The starting design is a 79-residue minibinder with three helices, modelled against a largely helical surface of its target, a histidine phosphotransferase ChpT C-terminal domain-containing protein from Rhodospirillales. All structures and binding effects described here are computed, and confirming them would take experiments.

Target sequence, which may cover one domain of the protein: MSSALDTKFSELLCARLCHDLASPLGAAAAGLELLEDGNDPETLELVSASMGAATARLKFLRATLGPANDMPHTQKSLGDLMRAYLSGAVTGGITLDWSSERPEIDGETGRLRLNLVLIARDALPRGGKILARCAGSGSDGEAGLRVTASGEGMGLTAEARLVLLDGAPPSGPRGAQAGFALHLAHRNGLKIRLTPGAGEISIMA

Starting binder sequence: GAAAKQATFERVMRRLRNVLKLMREFGPDENFVKDMQVYVRKNAPDMTPEQAAEARRGVEALRQEYLPMERKSIEIYGN

Backbone model:
Amino acid sequence: MSSALDTKFSELLCARLCHDLASPLGAAAAGLELLEDGNDPETLELVSASMGAATARLKFLRATLGPANDMPHTQKSLGDLMRAYLSGAVTGGITLDWSSERPEIDGETGRLRLNLVLIARDALPRGGKILARCAGSGSDGEAGLRVTASGEGMGLTAEARLVLLDGAPPSGPRGAQAGFALHLAHRNGLKIRLTPGAGEISIMA
Amino acid sequence: GAAAKQATFERVMRRLRNVLKLMREFGPDENFVKDMQVYVRKNAPDMTPEQAAEARRGVEALRQEYLPMERKSIEIYGN
């Protein structure tokens, strides 16, 4: 049987997934409730936008938390996933800038990159900027991944820091996602490094 | 007439109850409140002033339930 850690960890990660999808799906369902009186263009736009948001979140979460892609990722495909997920993620918005010195990266590296973006997003409760860089070939033991978050109120929660820096077991959904990212890095012989700066934090692997 | 306004009022209050149920099932989203505010405003001319006022109080009650749900969601998930 799987360990008790796997069950608790799985429940927290599932709670994160459900939370991310519930909001846009609920909004779409409410819009449909109100459309039963007739086709109001403003309400129809809401339903369409809400379903678009749900779809974007589902695609990102499948690529991030699901099995790694068998085929290499293109820079454009990863950029599209990241941008679509971050669109409307918080009040105030998140601006994404992404770059890569490699035209493609393998599925496991791409998956890890998306996980680092999710950690960065969780560090921006009031929005801000995320810069996601993928360097050329990584050095021995490094994937060349750097994700930088900056913005008002930027900061990792104490829980996420304990998980990422100390290997502590997660106690909540954000810690569970951080733990998943750490596990992926370790499974690939990588470390996750946190580097604070003036008004920003960088997450590297 | 009065019958038509009563029918509109009953429909508005039913939609409000259903939207509240959806918010309880799916969790908080500001659009539950914003969309009901718009819906009540659009239908207010087809209700009596007293009916419209009661519908607006219902939307305010929805908002008052939304606020603590949103605060708890931010505490657990960050957003």

On binder helix 1, R11 and R15 form salt bridges within the target's acidic patch of E33, E36 and D37, and N18 hydrogen-bonds to target E33. Further along, binder L22 and F26, together with F32 from helix 2, cover a stretch of mostly small target residues that includes A22, G26, A29 and A30. Binder D29, in the loop between these helices, hydrogen-bonds to target S23, while Y39 on helix 2 meets target L34 and D37. At the end of helix 3, binder E75, I76 and Y77 sit against the site formed by target A15, H19, P173 and R174.

Each mutant is compared with the parent, meaning the best design up to that point. Mutations always refer to binder positions.

M36H, in helix 2, ranks far lower than the starting design. The methionine only grazes target L34, yet with histidine the binder has no reliable placement on the target. So light a contact does not explain the size of the effect. One possibility is that a polar ring disturbs the binder's own packing where a flexible, nonpolar chain fits.

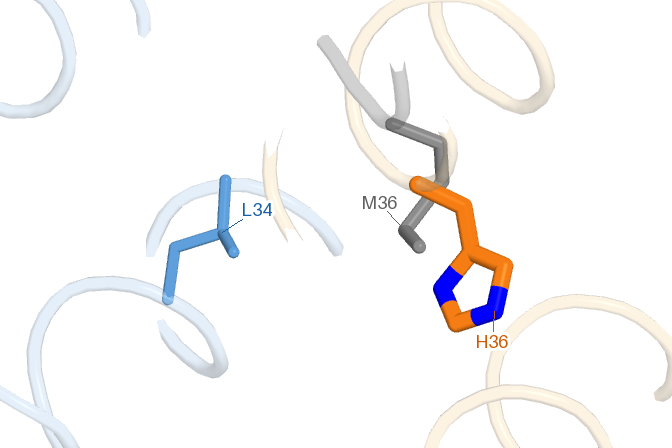
M36H beside target L34, with the old side chain in gray, the new one in orange and the target residue in blue. The close-ups each come from a single predicted structure, whose polar contacts are dashed; the text counts only contacts that most of the models share.

Y77L is predicted to bind much more weakly. At the end of helix 3, the tyrosine rests against target A15, H19 and P173, and the leucine mutant has no well-defined binding mode. Leucine is hydrophobic but shorter and branched, which suggests that this site needs the reach or flat face of the ring, or perhaps its hydroxyl.

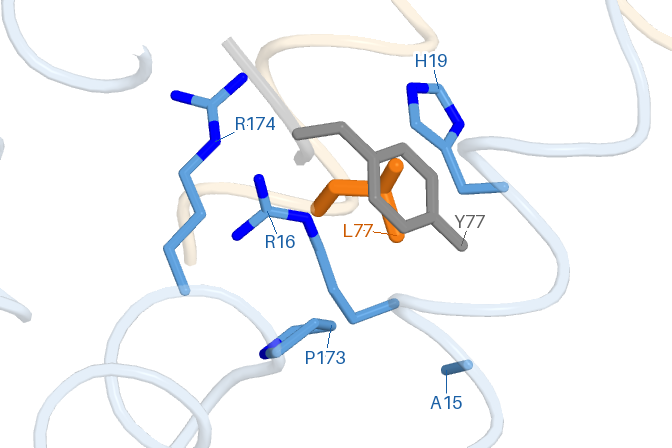
Y77L with target A15, R16, H19, P173 and R174.

With F32Q, the modelled interface deteriorates. The helix 2 phenylalanine lies over target G26 and A30, whereas glutamine makes a hydrogen bond to the G26 backbone. Binder R15 also gains a hydrogen bond to the backbone of target E33, and binder D29 comes against target A27. These additions apparently cannot replace the ring, whose broad face suits the shallow surface that glycine and alanine leave on a helix.

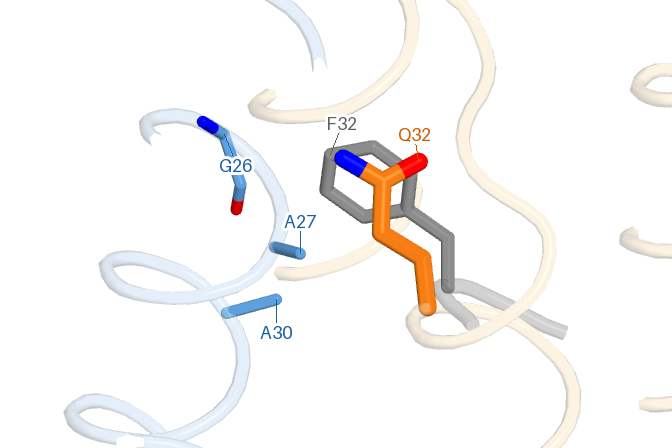
F32Q with target G26, A27 and A30.

The predicted effect of E70R is positive. The glutamate on helix 3 has no lasting contact with the target, and the longer arginine just reaches T91 in a target loop. Elsewhere, binder V19 meets target L34, and binder P28 and D29 add contacts with target S23, while binder F26 loses target L25. The benefit may come from the charge reversal or a small shift in seating, since the new contact at position 70 is slight. E70R is carried forward as the parent.

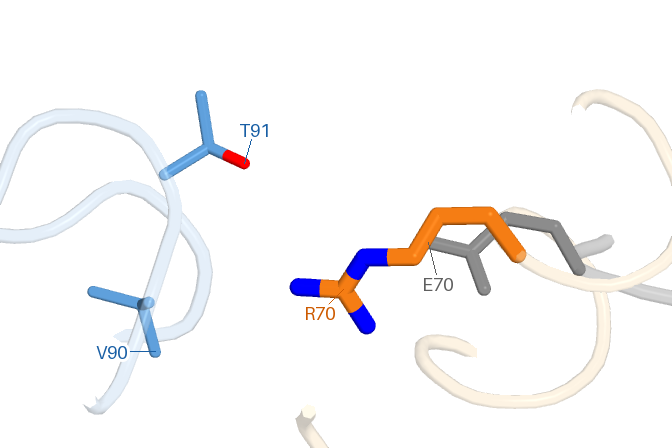
E70R with target V90 and T91.

K42R+Y77L ranks far below this new parent. Binder K42, on helix 2, forms salt bridges with target D40 and E42, and binder Y77 lies against target A15, R16, H19 and P173. The double mutant cannot be placed with confidence. Y77L was already very damaging in the starting design and could account for the result, so little can be said about K42R, which keeps the positive charge.

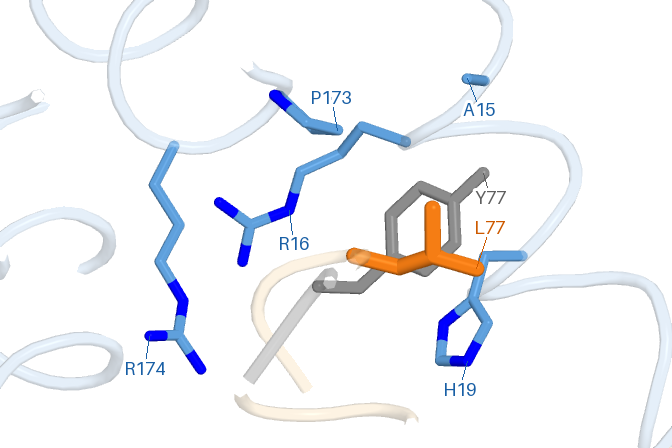
The Y77L mutation of K42R+Y77L, with target A15, R16, H19, P173 and R174.

For D29Y+K42G, the modelled interaction gets much weaker. In the parent, loop residue D29 hydrogen-bonds to target S23 and touches A27, while K42 pairs with target D40 and E42. No dependable complex emerges for the mutant. Tyrosine puts a bulky ring in place of a compact polar group, and glycine removes the charge and tends to destabilize a helix, so either mutation could be responsible.

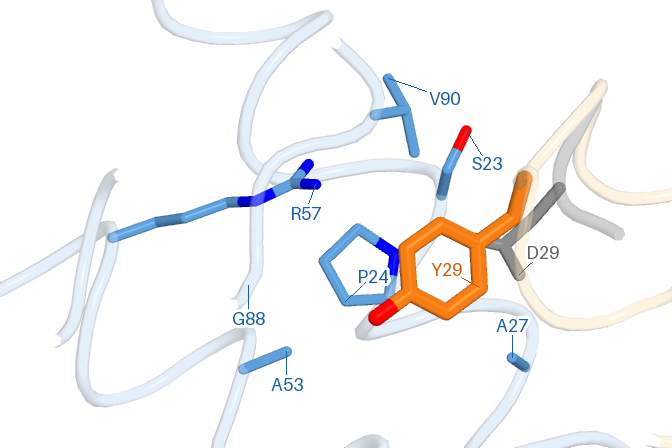
The D29Y mutation of D29Y+K42G, with target residues including S23, P24 and A27.

Y39F has a strongly negative predicted effect. The ring on helix 2 still lies against target L34, but removing the hydroxyl costs both the hydrogen bond and the packing with target D37. Nearby, binder K42 also stops packing against target D40. The hydroxyl therefore seems to anchor this part of helix 2, with tyrosine serving a nonpolar and an acidic neighbour at once.

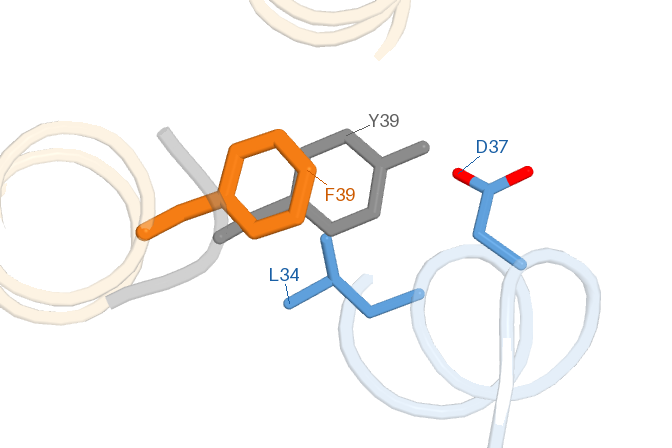
Y39F with target L34 and D37.

F26Q+R70Y is predicted to bind far more weakly. The parent's F26 covers target A22 and G26 from helix 1, and its R70 brushes target T91. How the mutant would sit is uncertain. Replacing a ring over small target residues with glutamine recalls F32Q and is a plausible cause, but its effect cannot be separated from that of losing the arginine.

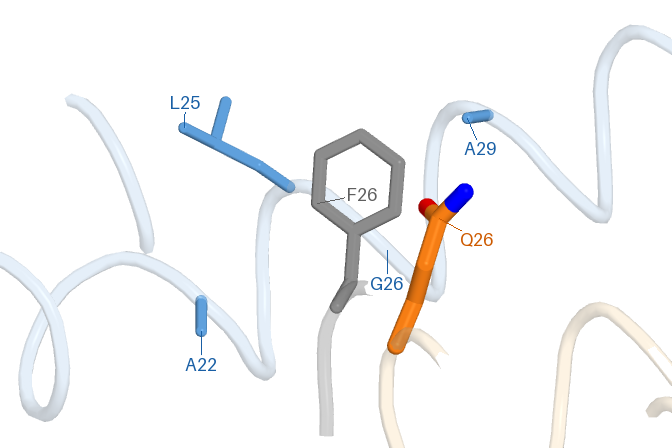
The F26Q mutation of F26Q+R70Y, with target A22, L25, G26 and A29.

With L22A+D29F, the modelled interface deteriorates sharply, and no convincing bound arrangement remains. Binder L22 normally covers target A29 and A30, which alanine is probably too short to reach. In the loop, phenylalanine cannot supply the side-chain hydrogen bond that D29 makes to target S23. Both mutations may contribute.

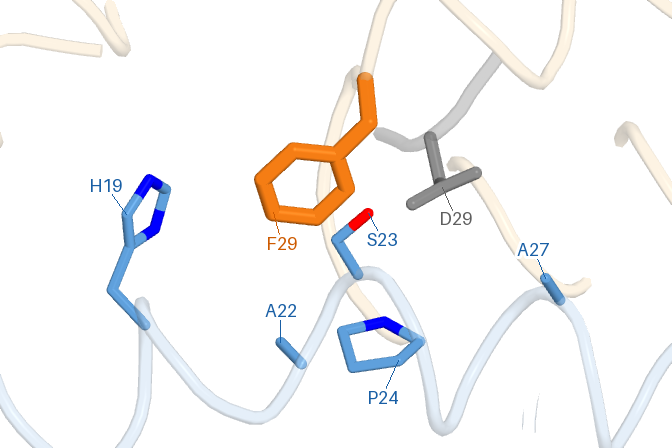
The D29F mutation of L22A+D29F, with target H19, A22, S23, P24 and A27.

E75W, on helix 3, ranks much lower than the parent. The glutamate's link to target R174 is a backbone hydrogen bond, which another residue could in principle keep, yet the tryptophan mutant has no trustworthy position on the target. That contact alone does not explain the loss. The large ring may crowd the site, or the negative charge may be useful near target R16 and R174.

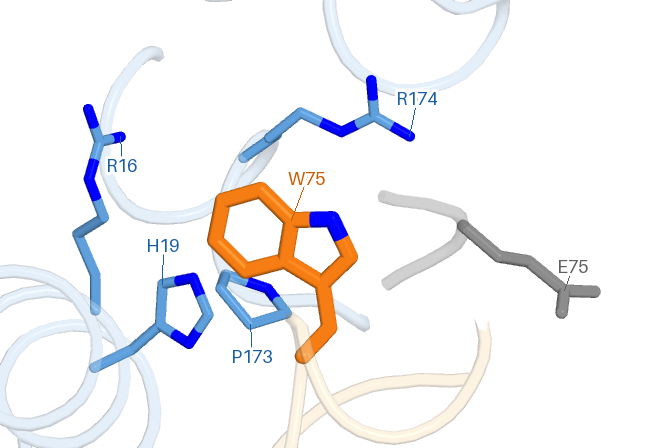
E75W laid onto the parent's pose, with target R16, H19, P173 and R174.

D29L makes the modelled interaction much weaker. The aspartate fits against target S23 and A27 and hydrogen-bonds to the serine, while with leucine the binder's placement is unresolved. Leucine has a similar branched shape but no polar group, so this single mutation points to a need for polarity here, either to bond with the target or to shape the loop.

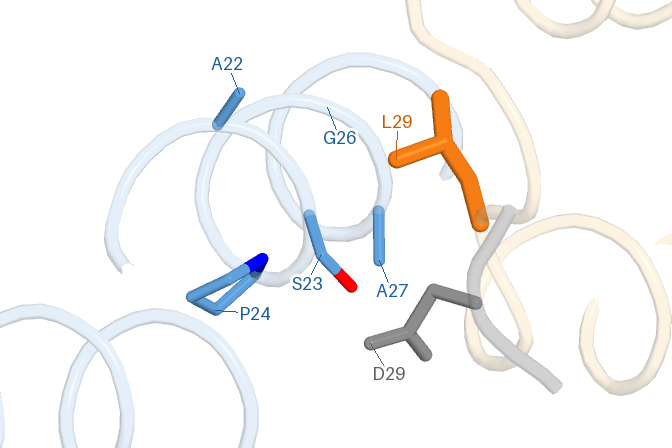
D29L laid onto the parent's pose, with target A22, S23, P24, G26 and A27.

The predicted effect of A61K is neutral. Neither alanine nor lysine makes a persistent target contact from this position on helix 3, which probably explains why the added length and charge are tolerated. The mutation is not kept.

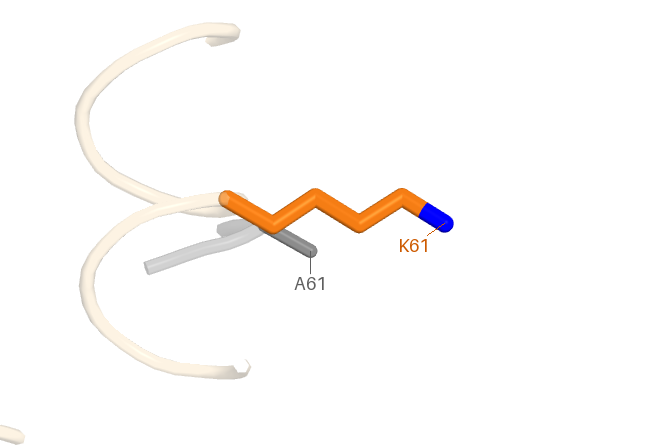
A61K, with no target residue close enough to be drawn.

N31Y ranks about level with the parent. On helix 2, the asparagine's hydrogen bond to target S50 gives way to tyrosine packing against target L46 and A49, and binder V38 also comes against L46. The nonpolar contact gained appears to offset the polar one lost. The parent still carries only E70R.

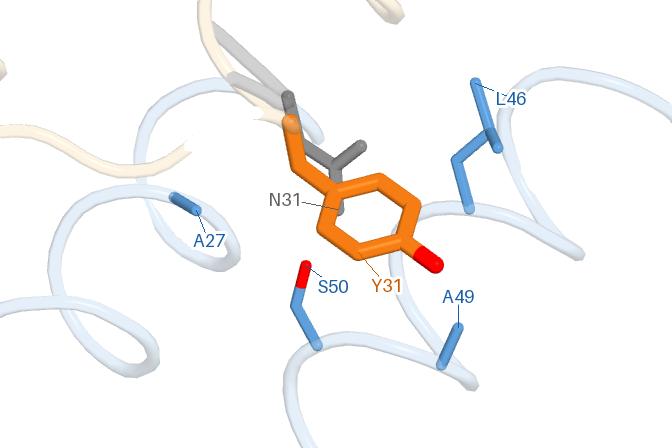
N31Y with target A27, L46, A49 and S50.

D29F+G58E is predicted to bind much more weakly, with no clear position on the target. G58, on helix 3, has no regular target contact in the parent, whereas D29 engages target S23 and A27. Given the result for D29L, another nonpolar residue at position 29 is the likelier cause, although glutamate at 58 could also disturb the binder's fold.

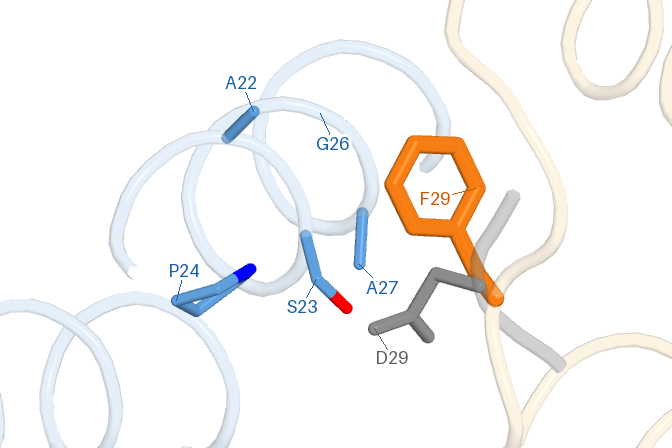
The D29F mutation of D29F+G58E, with target A22, S23, P24, G26 and A27.

For F26Q+Y77N, the predicted effect is strongly negative. Amides replace both the ring that covers target A22 and G26 and the ring that lies against target A15, R16, H19 and P173, and the complex can no longer be modelled reliably. This fits a preference for aromatic side chains at these sites, without showing how much each mutation costs.

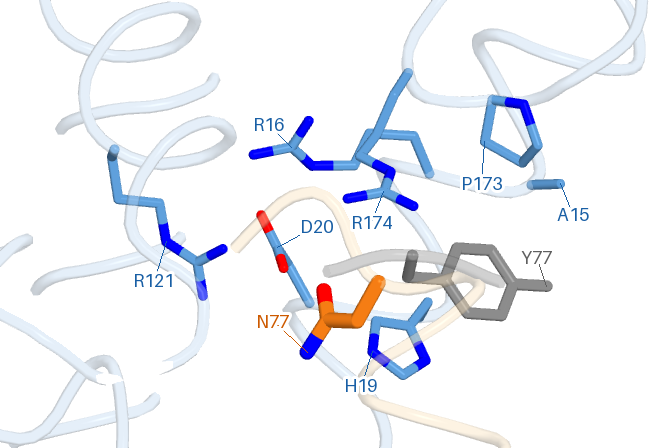
The Y77N mutation of F26Q+Y77N laid onto the parent's pose, with target residues including A15, R16, H19 and P173.

With D29N+P45K, the modelled interface improves. Asparagine keeps the size and polarity of aspartate and can also donate hydrogen bonds. It bonds to both the side chain and the backbone of target S23, though the earlier packing against S23 and A27 is lost. Position 45, in the loop after helix 2, has no stable target contact as either proline or lysine. Binder R15 trades its salt bridge with target E33 for a hydrogen bond to that residue's backbone, binder F26 regains target L25, and binder R11 lets go of target D37. The pair alone does not show which mutation helps, and both join E70R in the parent.

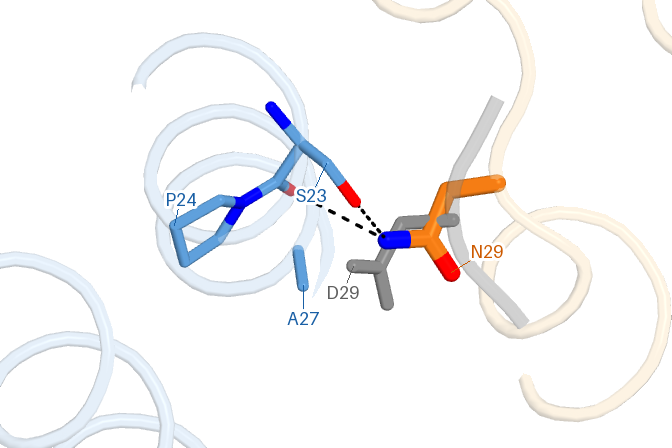
The D29N mutation of D29N+P45K, with target S23, P24 and A27.

N29D, which restores the aspartate while keeping K45, leaves predicted binding essentially unchanged. Position 29 exchanges its hydrogen bonds to target S23 for packing against S23 and A27. Binder R11 and R15 gain salt bridges to target D37 and E36 respectively, while binder N18, V19 and F26 lose some packing. Aspartate and asparagine thus seem about equally suitable, and no particular hydrogen bond to S23 looks indispensable. The result also hints that P45K contributed to the preceding gain, although no direct contact explains how. The parent keeps N29.

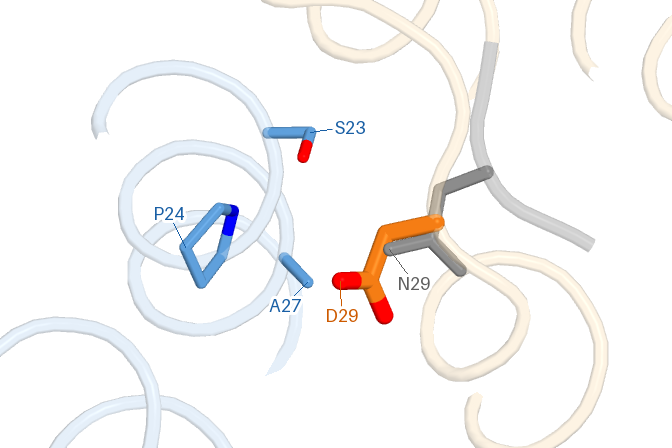
N29D with target S23, P24 and A27.

D35V is predicted to bind much more tightly. The aspartate on helix 2 only skims target L34, whereas valine nestles against both L34 and L46. A carboxylate is costly to bury beside leucines, so the gain plausibly comes from removing that charge and adding a compact hydrophobic group. Binder R11 gains a salt bridge to target D37, and R15 to E36 and D37, while binder N18, V19 and L22 lose packing against target E33, L34 and A29 respectively. D35V is kept.

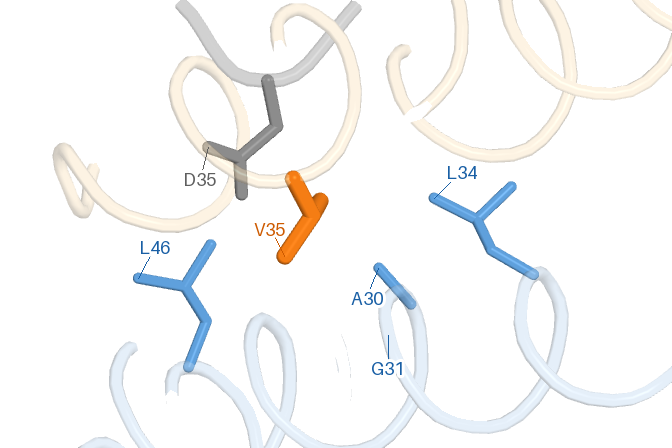
D35V with target A30, G31, L34 and L46.

The best design overall is D29N+D35V+P45K+E70R, which ranks far higher than the starting design and has a confidently predicted interface. In its model, binder V35 sits against target L34 and L46, N29 hydrogen-bonds to target S23, and R70 hydrogen-bonds to target T91. The binder's terminal G78 and N79 extend the interface across target H19, D20 and R121.

Final binder sequence: GAAAKQATFERVMRRLRNVLKLMREFGPNENFVKVMQVYVRKNAKDMTPEQAAEARRGVEALRQEYLPMRRKSIEIYGN

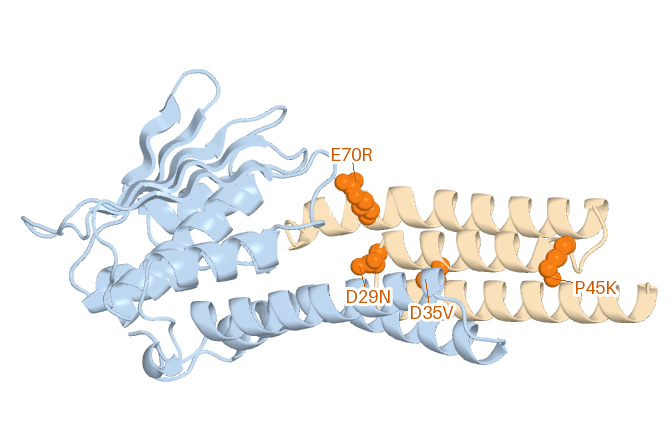
The whole final complex, with the target in pale blue, the binder in pale orange and the side chains that differ from the start as orange spheres.

Against this target, the predictions favor a nonpolar centre with polar contacts around it. Target L34 and L46 are better served by valine than by aspartate at binder position 35, with methionine retained at 36. The small target residues from A22 to A30 suit broad hydrophobic cover, most clearly from phenylalanine at 32, and probably also from F26 and L22, which were changed only in double mutants. Tyrosine is preferred at 39, where its hydroxyl reaches target D37, and at 77, where its ring lies against target H19 and P173.

Around that centre, the models favor a small polar residue, asparagine or aspartate, at 29 beside target S23. They also favor arginine at 70 and possibly lysine at 45, and the best design keeps basic residues at 11, 15, 41 and 42 facing the target's acidic stretch from E36 to E42. Positions 31 and 61 tolerate the substitutions tried. The predictions argue against large hydrophobic residues at 29, glutamine at 32, histidine at 36, tryptophan at 75, and giving up either the hydroxyl at 39 or the ring at 77.